The target is ferrous iron transport protein A from Planctomycetota. Its site is a helix rich in lysine and arginine, together with the glycine-rich loop and the strand that follow.

Target sequence: MKKIRGEKLFVELGASKVRLRLKGLGYGVRKVETAGRNRAVIIHTATGEHRRELETLFADVIPQKPAGEEDRP

Starting antibody Fv: VH: QVQLQQPGAELVKPGASVKLSCKASGYTDREYLTNWVKQRPGQGLEWIGNILGPLGLIHYNEKFKNKATLTVDTSSSTAYMQLSSLTSDDSAVYYCANEYDDGFYWGQGTLVTVSA VL: DIVMTQAAPSVPVTPGESVSISCRSSKSFDDGFVDTEIYWFLQRPGQSPQLLIYRADNRASGVPDRFSGSGSGTAFTLRISRVEAEDVGVYYCLQSLLAPWTFGAGTKLELK

Computed backbone of the complex, before any changes:
């Protein structure tokens, strides 16, 4: 049996739209899984420049940590 | 009702340029992938390139990289393909086709005729 | 470039028969990808293409259940059970895994 391994990239974008962005690029994407409404997980093995390109492609939808607690007295 | 509207025909002279339009309607958002496809009379389908809506991500078939220029106007939901330096080899039907929500929706095609 | 080969340029058929149309790729779709980005289209005479199958084996909305897709690796098949006269036209496969996207040359389904 072959085990599939990869790094997870969590995005706030639905799986079907994630697949549209990935089409034709041929990065080492192993799987796109839904993670709920407008959320998905990309499982990939991209490294080096391909990894940076992959992250840039989804930069607008990568979850960010909550706005800083320094904003509240 | 997802629809794509293309002009039916364009008659153009050799050496000129033409800008073909593809207007989308019936979509719930603007993130869809617009493909352009060439079909000469009695021939098969040939992929020219595509453009992803608001991101403006573009891929070209190398054969068409110096022939076609793809753009999108997201405010009007209209994709464009400009064909330059037209020759008789460019006479064909040109389709746009949008990928959206696992669908693949085709326009009616524009017949481009290049005639001296 | 990935070459998509439809070996049969035409297939004659009698209404009521079942037929299969083949498409083979020059690159395996098993390597590093979960989604098999293979489409099947029908282009009836004088019409635009229409989607039948996406991701190799998923029937598009509104497509009759006599159409089915299968395959993996390099070999993909569209099956049409109980062919009807309205099924005549040219069938194309398309890969969208790697740019440039490439169509097969087409297989024309004709009535005998």
């Amino acid at each position: 049996m072959k085990k599939i391994r990869g790094e997870k990239l969590f995005v706030e974008l639905g799986a079907s739209k994630v697949r549209l962005r990935l089409k034709g690029l041929g990065y080492g994407v192993r799987k796109v899984e839904t993670a709920g409404r407008n959320r998905a997980v990309i499982i990939h093995t991209a490294t080096g420049e391909h990894r940076r390109e992959l992250e840039t492609l989804f930069a607008d939808v990568i979850p960010q940590k909550p706005a800083g607690e320094e904003d509240r007295p | 009702q997802v629809q794509l509207q293309q002009p039916g025909a364009e008659l153009v002279k050799p050496g000129a340029s033409v800008k073909l339009s593809c207007k989308a309607s019936g979509y719930t958002d603007r993130e869809y992938l617009t493909n352009w496809v060439k079909q000469r009379p009695g021939q098969g389908l040939e992929w020219i390139g595509n453009i992803l809506g608001p991101l403006g991500l573009i891929h070209y078939n190398e054969k068409f990289k110096n022939k076609a220029t793809l753009t999108v106007d997201t405010s009007s939901s209209t994709a464009y393909m400009q064909l330059s330096s037209l020759t008789s080899d460019d006479s064909a039907v040109y389709y746009c086709a949008n990928e959206y929500d696992d669908g693949f929706y085709w326009g009616q095609g524009t017949l481009v005729t290049v005639s001296a | 470039d990935i070459v998509m080969t439809q070996a049969a340029p035409s297939v004659p058929v009698t209404p009521g028969e079942s037929v299969s149309i083949s498409c083979r790729s020059s690159k395996s779709f098993d390597d590093g990808f979960v989604d098999t980005e293979i489409y099947w289209f029908l282009q009836r005479p004088g019409q635009s293409p229409q989607l039948l199958i996406y991701r190799a084996d998923n029937r598009a909305s509104g497509v009759p259940d006599r159409f089915s897709g299968s395959g993996s690796g390099t070999a993909f098949t569209l099956r049409i059970s109980r062919v009807e006269a309205e099924d005549v036209g040219v069938y194309y496969c398309l890969q969208s895994l790697l740019a440039p996207w490439t169509f097969g040359a087409g297989t024309k389904l004709e009535l005998k």

Antibody residues carry H: or L: for the heavy or light chain and are numbered sequentially along each. Target residues, such as K23, have no prefix. All structures and binding changes here come from computation, and none was measured experimentally. Each trial mutates the parent, the best design so far.

## Trial 1

L:V34->L + L:W101->Y gives a better predicted binder, which becomes the parent. In CDR-L1, leucine keeps the backbone hydrogen bond to R30, and its longer side chain rests against V29 and R30. In CDR-L3, tryptophan lay against K23 and G24, whereas the smaller tyrosine only grazes K23. The added leucine packing may explain the gain, but neither mutation is tested alone.

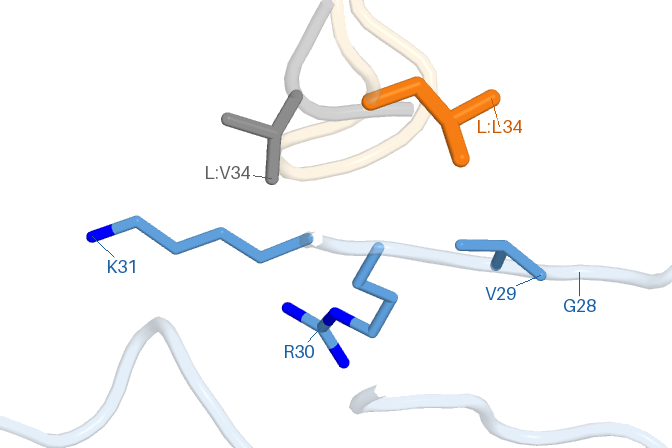
L:V34->L beside target G28, V29, R30 and K31, with the old side chain gray, the new one orange and the target blue. These views use one predicted model apiece and draw its polar contacts as dashes; only those that persist from model to model count as bonds in the text.

## Trial 2

With H:Y100->I + L:R55->D, predicted binding is weaker. L:R55 in CDR-L2 lies against R19 despite their shared positive charge, yet aspartate forms no salt bridge in its place. The CDR-H3 isoleucine loses tyrosine's faint contact with L20. Both replacements may be too short to reach the target.

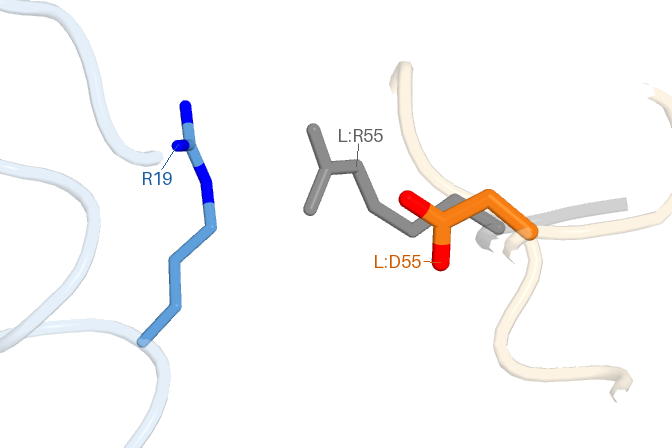
L:R55->D near target R19.

## Trial 3

H:L57->V + H:E99->K is expected to reduce affinity sharply. In the parent, H:L57 touches the target's L57, and H:E99 in CDR-H3 forms a salt bridge with K23. The variant cannot be placed reliably on the target, so its contacts are unknown. Repulsion between the new lysine and K23 is a plausible cause, though valine may contribute.

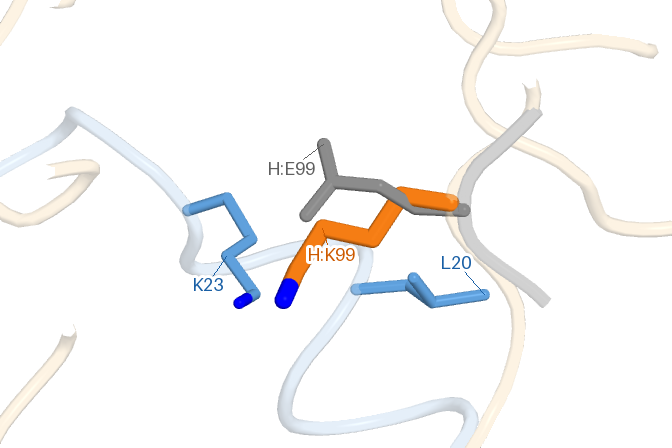
H:E99->K, overlaid on the parent's pose, with target L20 and K23.

## Trial 4

H:D29->K + L:A99->W leaves predicted binding about the same, so the parent stays. CDR-H1 loses its salt bridge to K17. The CDR-L3 tryptophan keeps alanine's backbone bond to G24 and spreads across K23, G24 and L25, while H:H59 loses contact with L25. Gains and losses may cancel.

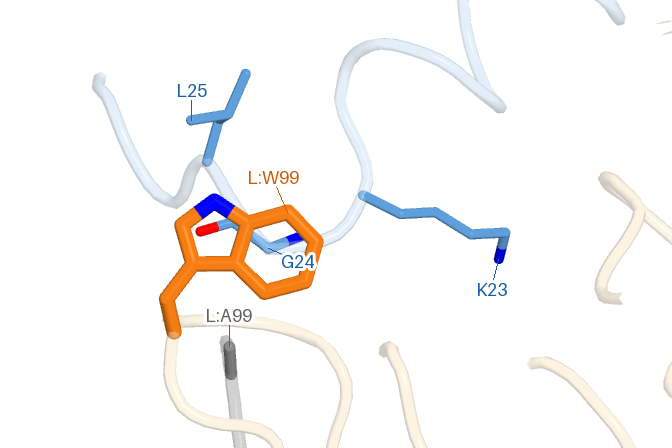
L:A99->W with target K23, G24 and L25.

## Trial 5

L:Y39->R makes a poorer predicted binder. This CDR-L1 tyrosine hydrogen-bonds to K23, and arginine puts a positive charge there instead. K23 also loses its salt bridge with H:E99 and its hydrogen bond with L:S96, suggesting that the like charge disrupts the polar pocket around it.

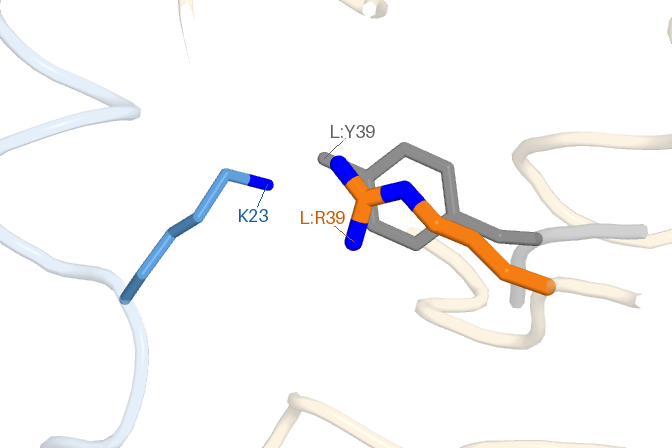
L:Y39->R beside target K23.

## Trial 6

L:D35->E has little effect on predicted affinity and is not kept. Either acid at this CDR-L1 position forms a salt bridge with R19, so the extra methylene appears to add nothing in this parent.

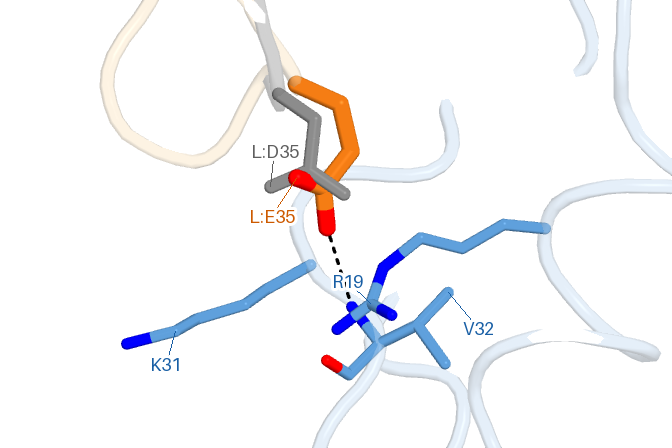
L:D35->E with target R19, K31 and V32.

## Trial 7

H:L55->F is expected to enhance affinity and is carried forward. The CDR-H2 leucine touched R21, while the broader phenyl ring reaches both R21 and the target's L57, probably burying more nonpolar surface. Nearby, H:H59 gains hydrogen bonds to the backbone of G24 and L25, as L:S96 and L:L97 give up backbone bonds to G24.

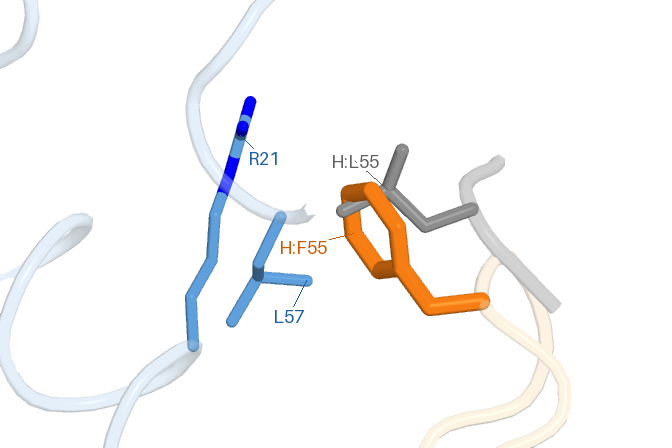
H:L55->F with target R21 and L57.

## Trial 8

Predicted binding weakens with L:G32->F + L:L97->T. Phenylalanine merely swaps glycine's glancing contact with K31 for one with V29. Threonine trades leucine's packing against G28 for a backbone bond to G24, and H:H59 loses its bonds to G24 and L25. This rearranged hold on the loop may be the cost.

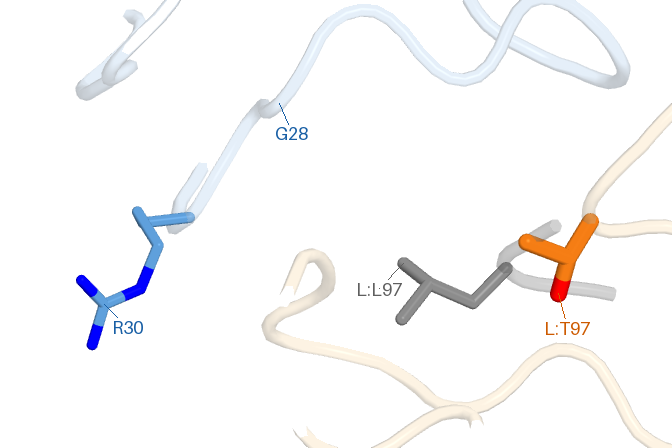
L:L97->T near target G28 and R30.

## Trial 9

The H:Y100->G + L:S96->G variant is expected to be a weaker binder. H:Y100 only brushed K17 and L20, and L:G96 still bonds to K23 through its backbone, so the direct changes are modest. The glycines may loosen the CDR3 loops, and H:H59 also lets go of L25.

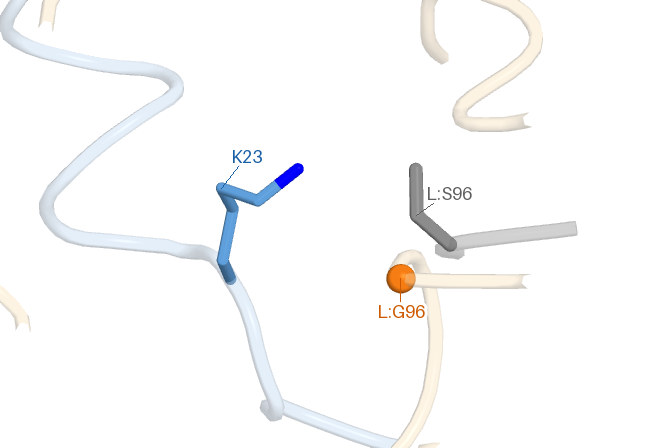
L:S96->G beside target K23.

## Trial 10

Predicted binding is stronger with L:D35->E + L:L98->Q, and both mutations enter the parent. Glutamate keeps the R19 salt bridge, loses one to R30, shifts its backbone bond from R30 to V29 and lies along R19 and V29. Glutamine retains leucine's contact with Y27 but not G28. L:E37 and L:L97 also engage V29. Since L:D35->E alone was neutral earlier, the gain may depend on glutamine, the combination or the changed parent.

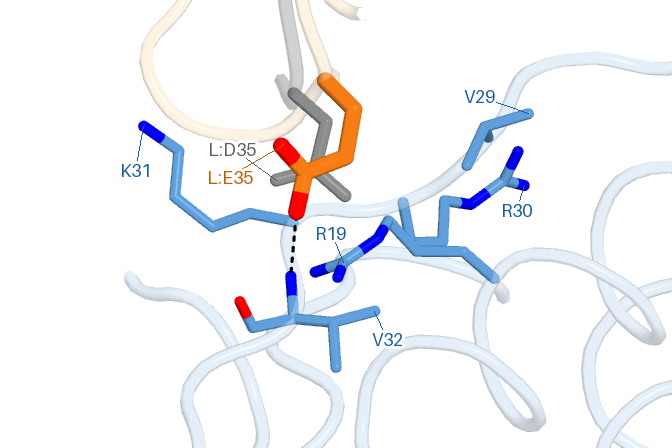
L:D35->E among target R19, V29, R30, K31 and V32.

## Trial 11

L:S96->A + L:Q98->E yields a comparable predicted binder and is not adopted. Alanine lacks the hydroxyl of serine and loses the hydrogen bond to K23, while glutamate rests against Y27 as glutamine did. That hydrogen bond seems dispensable, at least in this pairing.

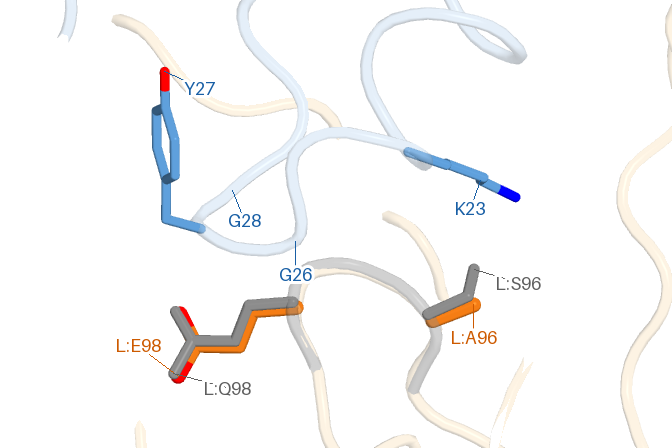
L:S96->A + L:Q98->E with target K23, G26, Y27 and G28.

## Trial 12

H:D101->I + L:Y39->E is expected to reduce affinity. In CDR-H3, isoleucine replaces a salt bridge to K17 with nonpolar contact against S16 and K17. Glutamate suits K23 in charge but fails to keep tyrosine's hydrogen bond, perhaps because it is shorter. Either loss could be responsible.

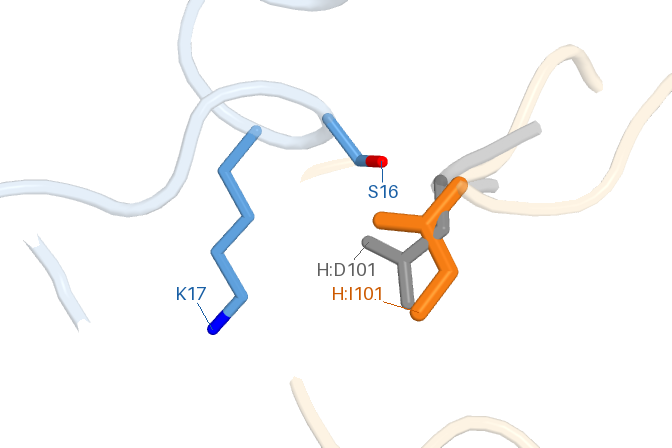
H:D101->I beside target S16 and K17.

## Trial 13

L:S96->L + L:L97->W produces a poorer predicted binder. L:L96 loses serine's hydrogen bond to K23, and tryptophan leaves G28 and V29 for backbone bonds to G24 and G26. In CDR-L1, L:F33 comes away from G6, I43 and T45, suggesting that the extra bulk in CDR-L3 displaces its neighboring loop.

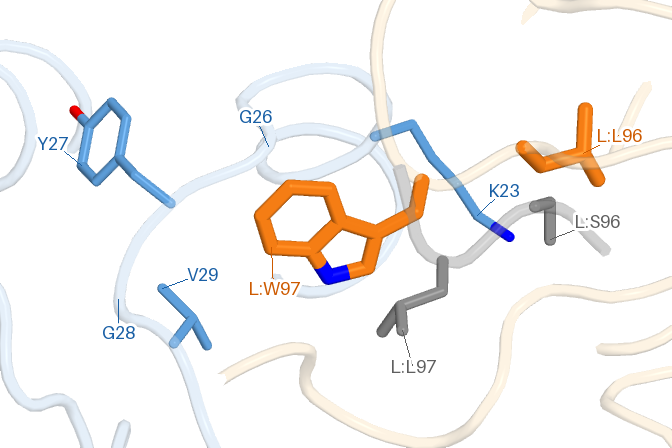
L:S96->L + L:L97->W with target K23 and G26 through V29.

## Trial 14

Predicted binding hardly changes with H:D29->N + H:Y32->I, and the parent is retained. Neutral asparagine gives up the K17 salt bridge, while isoleucine skims L20 much as tyrosine did. Together with trial 4, this suggests that the charge on H:D29 matters little.

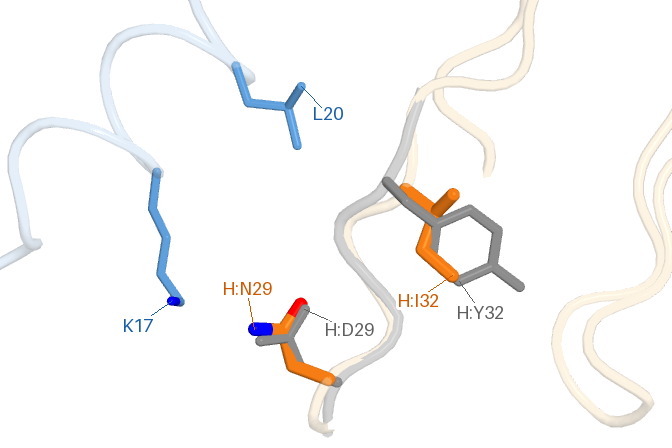
H:D29->N + H:Y32->I near target K17 and L20.

## Trial 15

H:D102->Y is expected to make a weaker binder. The CDR-H3 aspartate forms a salt bridge with R19, whereas tyrosine finds no stable partner. Its neighbor H:D101 also loses its bridge to K17, so the small acid probably both pairs with the helix and helps position the loop.

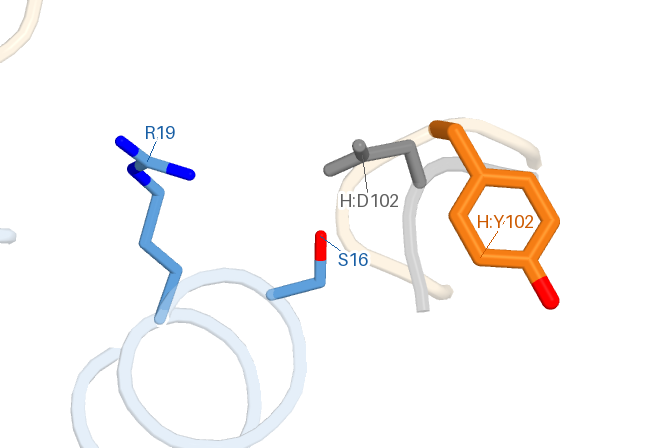
H:D102->Y near target S16 and R19.

## Trial 16

With L:E37->D + L:S96->Q, predicted binding is far weaker. L:E37 in CDR-L1 lies against K23 and V29 and forms a salt bridge with K23, which the shorter aspartate scarcely reaches. Glutamine keeps a hydrogen bond to K23, but L:L97 loses its G28 contact and its backbone bond to V29. Lost reach and added crowding may both contribute.

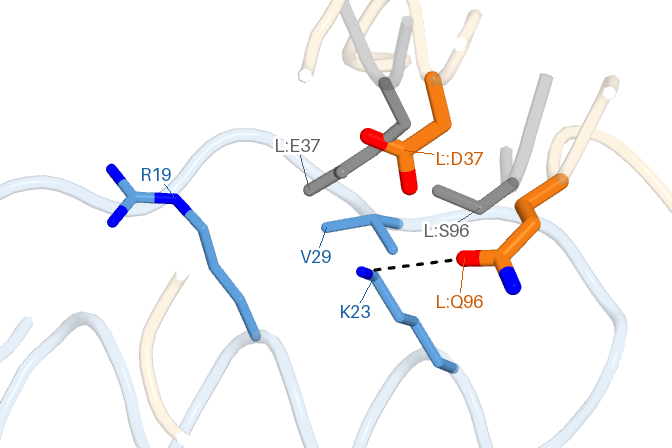
L:E37->D + L:S96->Q with target R19, K23 and V29.

The best design is that of trial 10, carrying H:L55->F + L:V34->L + L:D35->E + L:L98->Q + L:W101->Y. It is a far better predicted binder than the start, and its interface is modelled with confidence.

Final sequence: VH: QVQLQQPGAELVKPGASVKLSCKASGYTDREYLTNWVKQRPGQGLEWIGNILGPFGLIHYNEKFKNKATLTVDTSSSTAYMQLSSLTSDDSAVYYCANEYDDGFYWGQGTLVTVSA VL: DIVMTQAAPSVPVTPGESVSISCRSSKSFDDGFLETEIYWFLQRPGQSPQLLIYRADNRASGVPDRFSGSGSGTAFTLRISRVEAEDVGVYYCLQSLQAPYTFGAGTKLELK

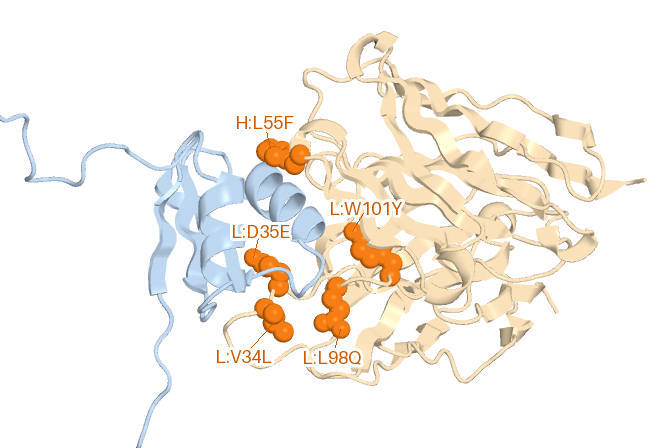
The final complex, with the target pale blue, the binder pale orange and side chains that differ from the start as orange spheres.

The predictions favor a binder that meets this basic helix with acids of suitable reach. K23 is held by H:E99, L:E37 and the hydroxyl of L:Y39. R19 pairs with H:D102 and L:E35, and K17 with H:D101. An aromatic ring at H:55 is favored over leucine for covering R21 and the target's L57. Along the loop and strand, H:H59, L:F33, L:E35 and L:L97 bond to the target's backbone, with the phenylalanine and leucine adding nonpolar packing. H:29 appears more tolerant of change.

The predictions argue against positive charge beside K23 and against trading the acid at H:102 for an aromatic ring. Less certainly, because the evidence comes from paired mutations, they also disfavor shortening L:E37 or L:R55, adding bulk at L:96 and L:97, and placing glycine at H:100 and L:96.